# Fitting a nanobody to a poppy hydrolase-fold protein

The site on this AB hydrolase-1 domain-containing protein from Papaver poses a mixed chemical problem. Aliphatic and aromatic side chains lie among acids, bases and exposed loop backbone, so a binder must cover the greasy parts without stranding the polar ones.

Target sequence: MEFMEYSVPSSISIKQEEKVILVGHSLGGLVISKAMETFPEKISVAVFLTAFMPNALQEIKYPDIFKEGSRGDSIYTYGQGTKGASTNFMFGPRYISSNLYDLSSPEDLALASMLARPIRIFSADDMSKQMTMSKQKYESVKRVYIIAELDKGIPKDFQRWVIEKDSVDDVKENAGSDHMVMMSRPQELFACLQEIAGGA

Starting nanobody: QVQLVESGGGLVQAGGSLRLSCAASRSDSSIWYMGWYRQAPGKQRELVADISRGGSTNYADSVKGRFTIARDNAKNTAYLQMNSLKPEDTAVYYCNAEGLFSPGKGLWGQGTQVTVSS

All structures and outcomes here are model predictions, untested by experiment. Numbering runs sequentially along each chain, not by an antibody scheme. Every change is to the binder, and each variant is compared with the reference, the best design so far.

## 1. R53G and L100S

Arg53 in CDR2 forms a salt bridge with target Glu59, while Leu100 in CDR3 rests on target Pro155 and Phe158. The predicted consequence of changing both is a loss of binding. No reliable pose emerges, and either the missing charge or the missing hydrophobic bulk could be responsible.

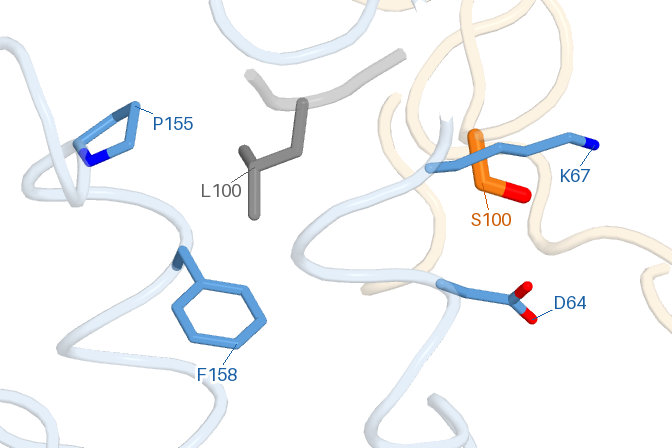
L100S laid onto the earlier pose near target Pro155 and Phe158, with the old side chain gray, the new one orange and target residues blue. These views use one predicted model apiece and draw its polar contacts as dashes; the description keeps to bonds found in a majority of the models.

## 2. S29P and F101K

Ser29 in CDR1 touches target Ile60 and hydrogen-bonds to Asp64. Phe101 in CDR3 sits among target Phe52, Ile65, Ile154 and their neighbors. Were the binder to take both changes, it would be expected to bind less well. The model cannot place it confidently. Proline lacks serine's hydrogen-bond donors, and lysine probably suits such nonpolar surroundings poorly.

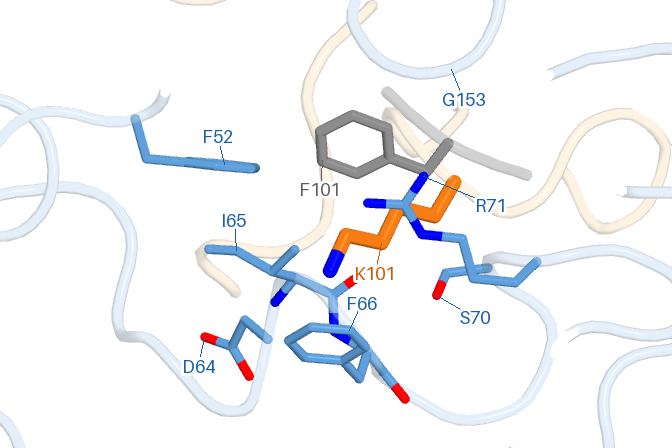
F101K laid onto the earlier pose beside target Phe52, Ile65 and Arg71.

## 3. D28W and L100W

Asp28 in CDR1 pairs with target Lys67 but lies near the like-charged Asp64; Leu100 covers target Pro155 and Phe158. The predicted effect on affinity is detrimental. The pose is uncertain, though a lost salt bridge or crowding by an indole could explain the result.

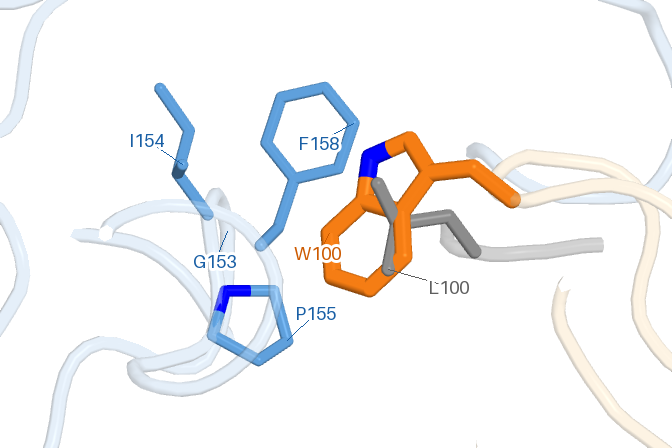
L100W beside target Ile154, Pro155 and Phe158.

## 4. G54K and F101V

Gly54 in CDR2 grazes target Trp161, whereas Phe101 is surrounded by target residues. According to the prediction, this variant binds worse than the reference. It has no settled pose. Valine may be too short to replace the ring, but the added lysine confounds that reading.

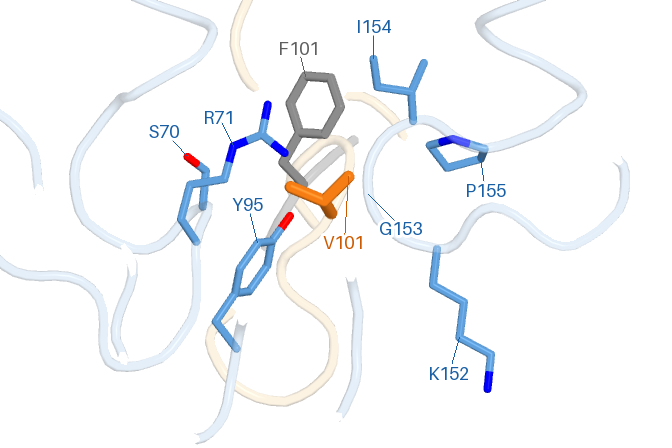
F101V near target Tyr95, Gly153 and Ile154.

## 5. R53H and G54L

These adjacent changes replace the partner of target Glu59 and the glycine beside target Trp161. The computed consequence is weaker binding, with no dependable placement. Histidine, shorter than arginine and mostly neutral, is unlikely to keep the salt bridge; leucine's part is unknown.

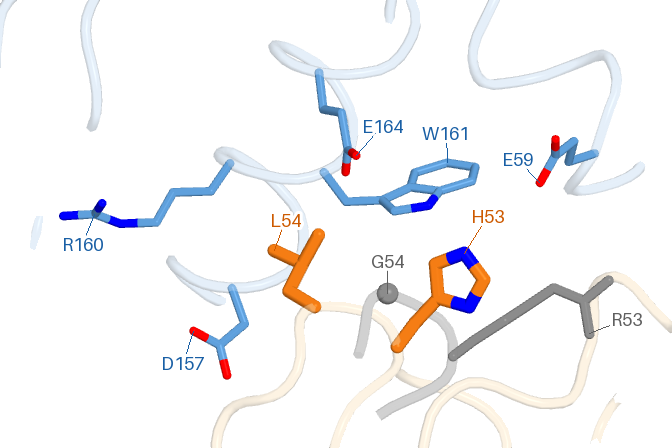
R53H and G54L near target Glu59, Asp157 and Trp161.

## 6. W32F and K105R

Trp32 in CDR1 lies against target Ile60, Phe158 and Trp161 and hydrogen-bonds to Asp157. Lys105 in CDR3 only brushes target Gly69. With both changes, the binder would be expected to lose affinity. Its position is unresolved, and I suspect the smaller ring, which has no hydrogen-bond donor.

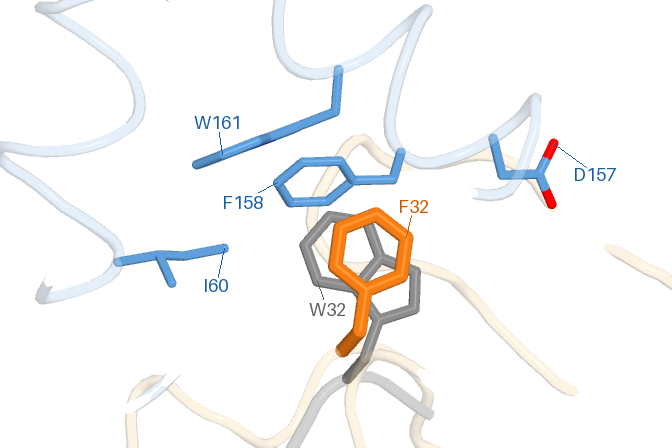
W32F among target Ile60, Asp157, Phe158 and Trp161.

## 7. D28M and K105S

Here Asp28, the partner of target Lys67, changes together with the peripheral Lys105. The modelled effect on affinity is unfavorable, and no convincing complex forms. Losing the salt bridge is a plausible cause, though not an isolated one.

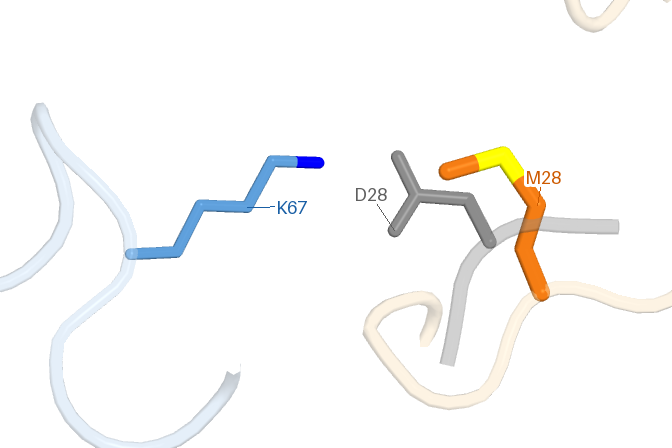
D28M beside target Lys67.

## 8. S29L and G54R

Ser29 hydrogen-bonds to target Asp64, and Gly54 just reaches target Trp161. The prediction puts this variant below the reference. Without a trustworthy pose, I can only infer that leucine forfeits the hydroxyl's bond or that either larger side chain crowds the interface.

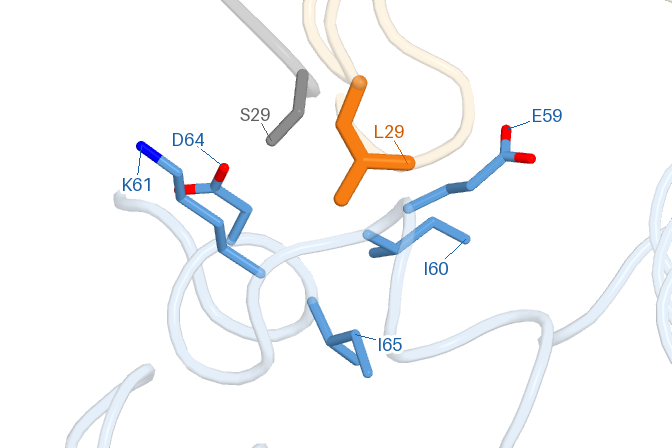
S29L near target Ile60, Lys61 and Asp64.

## 9. W32Y and P103S

Trp32 spans target Ile60, Asp157, Phe158 and Trp161, while Pro103 in CDR3 has no lasting contact. The predicted consequence is poorer binding, with the pose left undefined. Tyrosine may not reproduce the indole's shape and bonding geometry, and serine could loosen the loop.

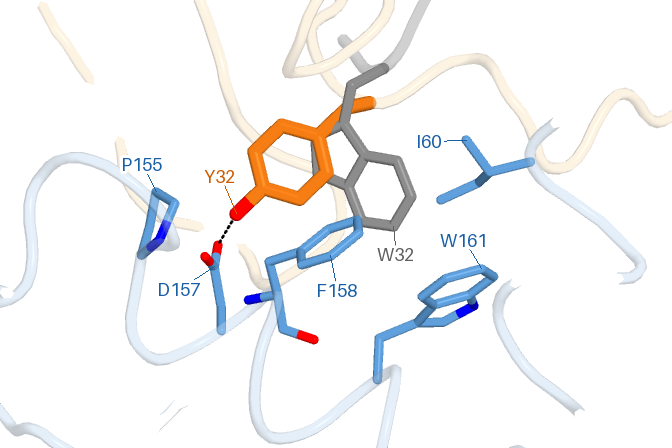
W32Y among target Ile60, Asp157, Phe158 and Trp161.

## 10. G54V and P103F

Gly54 scarcely meets target Trp161, and Pro103 has no steady partner. Were the binder to take both changes, the expected result would be improved binding, so this becomes the reference.

Val54 packs against target Asp157 and Trp161, and Phe103 against target Arg94, Tyr95 and Ser98. Binder Leu100 gains target Phe52, Phe101 gains target Phe66 and Phe91, and Asp28 escapes the repulsion of target Asp64. Two underused positions now supply nonpolar surface, which probably explains the gain, although the credit cannot be divided.

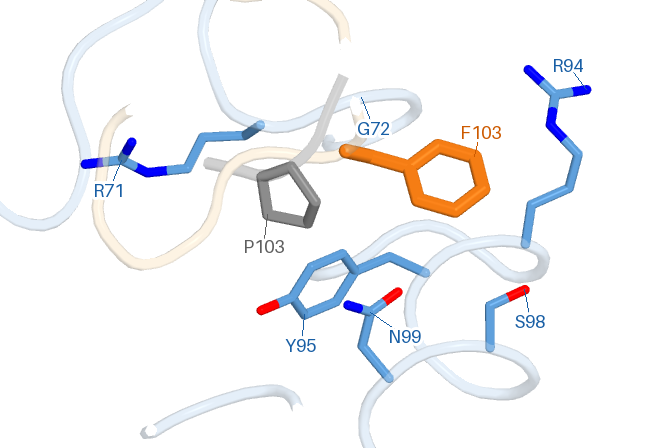
P103F near target Arg94, Tyr95 and Ser98, with the old binder laid onto the new pose.

## 11. S102R and F103Q

Ser102 in CDR3 hydrogen-bonds to the backbone of target Ser70, and Phe103 lies on the helix bearing target Tyr95. The predicted effect on affinity is detrimental.

Arg102 finds no stable partner. Gln103 touches target Arg71 and Tyr95 and hydrogen-bonds to Gly72 and Asn99, while Phe101 loses target Phe52. The new polar contacts apparently do not repay the lost aromatic packing and Ser70 bonds.

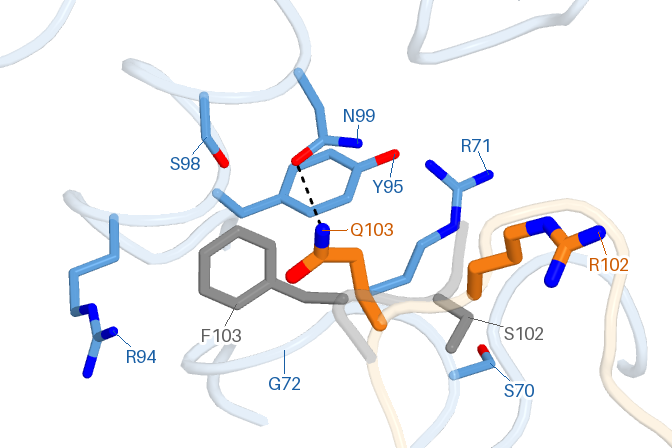
F103Q and S102R near target Ser70, Arg71, Tyr95 and Asn99.

## 12. S30L and S102N

Ser30 in CDR1 sits against target Asp64 and Lys67; Ser102 holds the backbone of target Ser70. According to the prediction, this variant binds far worse than the reference. No credible pose remains, perhaps because these polar spots leave little room for larger residues.

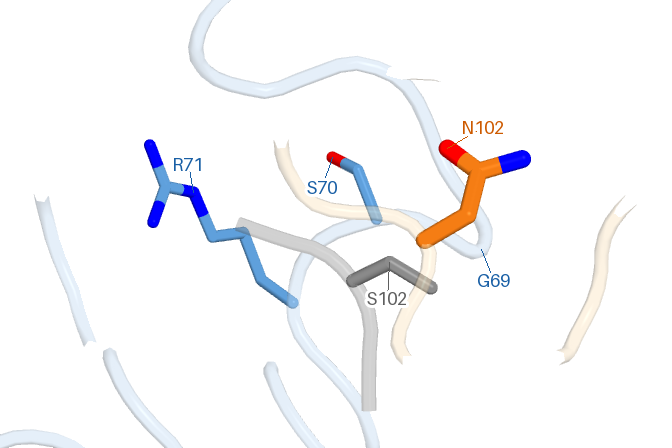
S102N beside target Gly69, Ser70 and Arg71.

## 13. D28S and F101Y

Asp28 bridges to target Lys67, and Phe101 nestles among target Phe52, Ile65, Phe66, Phe91, Tyr95 and Ile154. The computed consequence is a large loss of binding, with no secure placement. Burying a hydroxyl in that hydrophobic pocket could be costly, as could removing the charge.

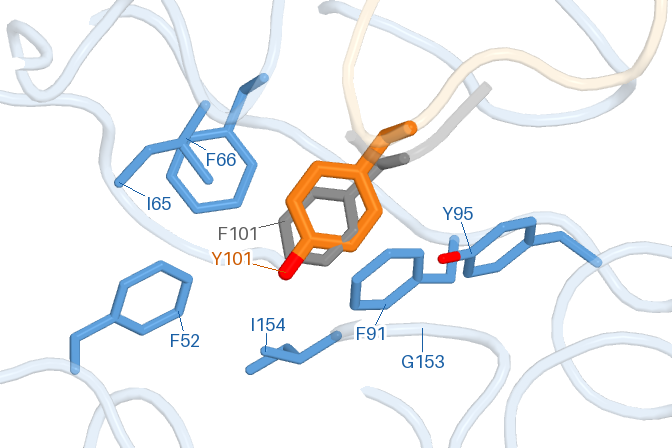
F101Y among target Phe52, Ile65, Phe66, Phe91 and Tyr95.

## 14. G99R and F101L

Gly99 in CDR3 makes no persistent contact, while Phe101 occupies the hydrophobic pocket. With both changes, the binder would be expected to bind far better, and this becomes the reference.

Arg99 lies along target Lys67 and hydrogen-bonds to its backbone, despite the nearby positive Arg71. Leu101 packs on target Leu27, Gly153 and Ile154, and its backbone bonds to Tyr95 and Gly153. Binder Ser27 and Asp28 make new contacts with target Lys67, though Asp28 again approaches Asp64. Ser30 loses target Lys67, and Ser52 and Val54 lose target Asp157.

Leucine may let the loop seat itself for backbone bonding while arginine adds an anchor, but neither change is tested alone.

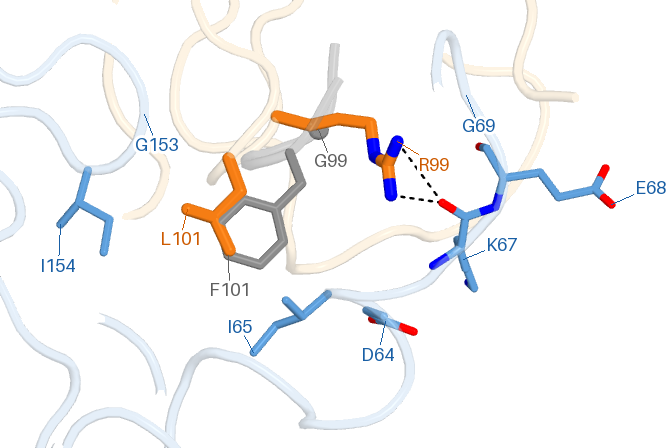
F101L and G99R near target Lys67, Gly153 and Ile154.

## 15. R99K and F103Y

Arg99 holds the backbone of target Lys67, and Phe103 now lies among target Tyr95, Asn99, Leu100, Lys152, Gly153 and His179. The modelled effect on affinity is strongly detrimental.

Lys99 loses that bond and sits against the like-charged target Arg71, while Tyr103 touches only target Gly72 and Tyr95. Binder Ser52 regains target Asp157, but Ser27 loses its bond to target Lys67, and binder Arg53 and Leu100 lose packing. These conservative changes seem to disturb the whole fit, suggesting that the guanidinium, the plain phenyl ring or both matter.

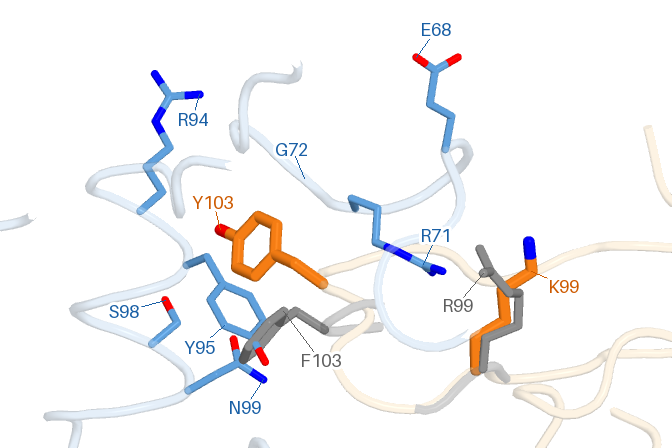
F103Y and R99K near target Arg71, Gly72 and Tyr95, with the old binder laid onto the new pose.

## 16. S29T and S56D

Ser29 touches target Ile60 and hydrogen-bonds to Asp64 and the Lys61 backbone. Ser56 in CDR2 skims target Asp157. According to the prediction, this variant binds about as well as the reference, which stays in place.

Thr29 keeps those bonds, presumably because it keeps the hydroxyl, and adds packing on target Lys61. Asp56 has no steady contact, and Arg99 no longer packs against target Lys67.

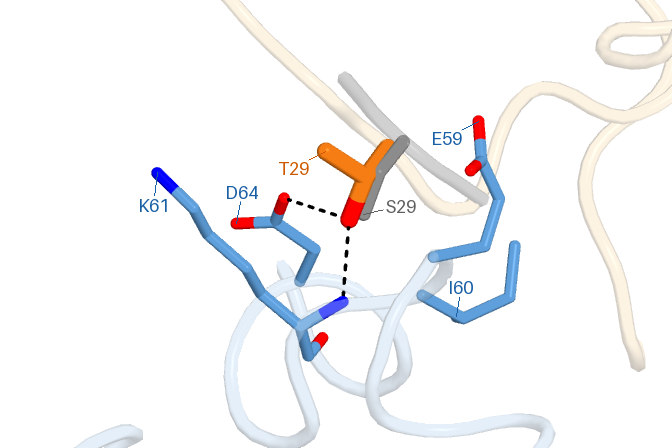
S29T near target Ile60, Lys61 and Asp64.

## 17. S56G and L100G

Ser56 is marginal beside target Asp157, whereas binder Leu100 packs against target Phe52, Ile60 and Phe158. The predicted consequence is a large loss of binding, and the pose becomes indeterminate. Since position 56 tolerates aspartate, stripping away leucine's hydrophobic side chain is the likelier cause.

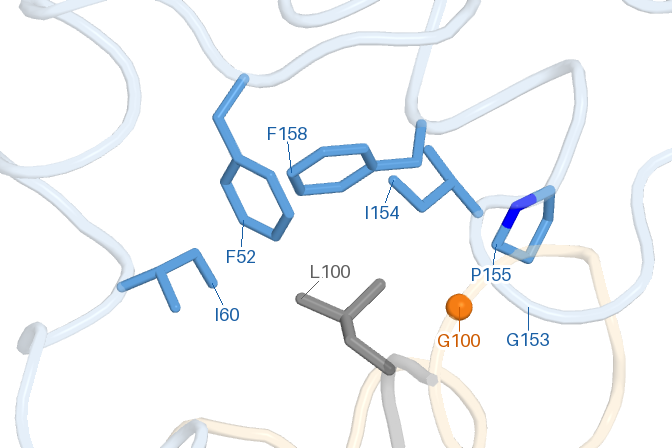
L100G laid onto the earlier pose near target Phe52, Ile60 and Phe158.

## What this target wants

The best design is variant 14, carrying G54V, G99R, F101L and P103F. It has a confidently modelled interface and is predicted to bind far better than the start.

Final nanobody: QVQLVESGGGLVQAGGSLRLSCAASRSDSSIWYMGWYRQAPGKQRELVADISRVGSTNYADSVKGRFTIARDNAKNTAYLQMNSLKPEDTAVYYCNAERLLSFGKGLWGQGTQVTVSS

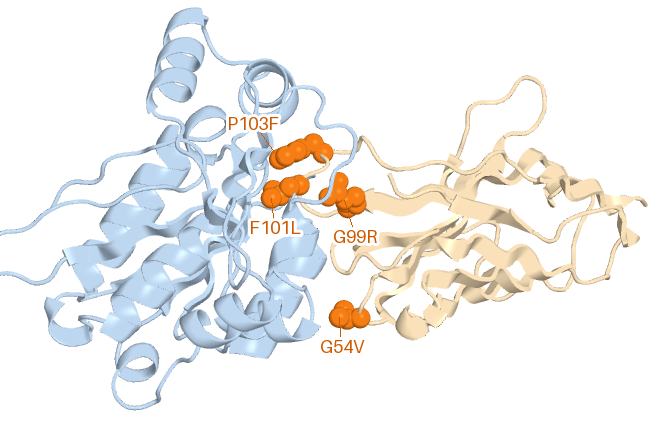
The final complex, with the target pale blue, the binder pale orange and side chains that differ from the start as orange spheres.

The predictions favor a hydrophobic CDR3: Leu100 against target Phe52, Ile60 and Phe158, Leu101 against target Leu27 and Ile154, and Phe103 against target Tyr95 and His179. Binder Trp32 and a compact Val54 cover target Trp161.

Around that core they favor specific polar partners: binder Arg99 for the target's Lys67 backbone, Asp28 near that lysine, Arg53 for target Glu59, and serine or threonine at 29 for target Asp64. Small serines at 30 and 102 look worth keeping, while position 56 appears more forgiving.

They argue against polar side chains at binder positions 101 and 103, much smaller or larger ones at 100, and smaller rings at 32. Because every change comes paired with another, these preferences remain inferences.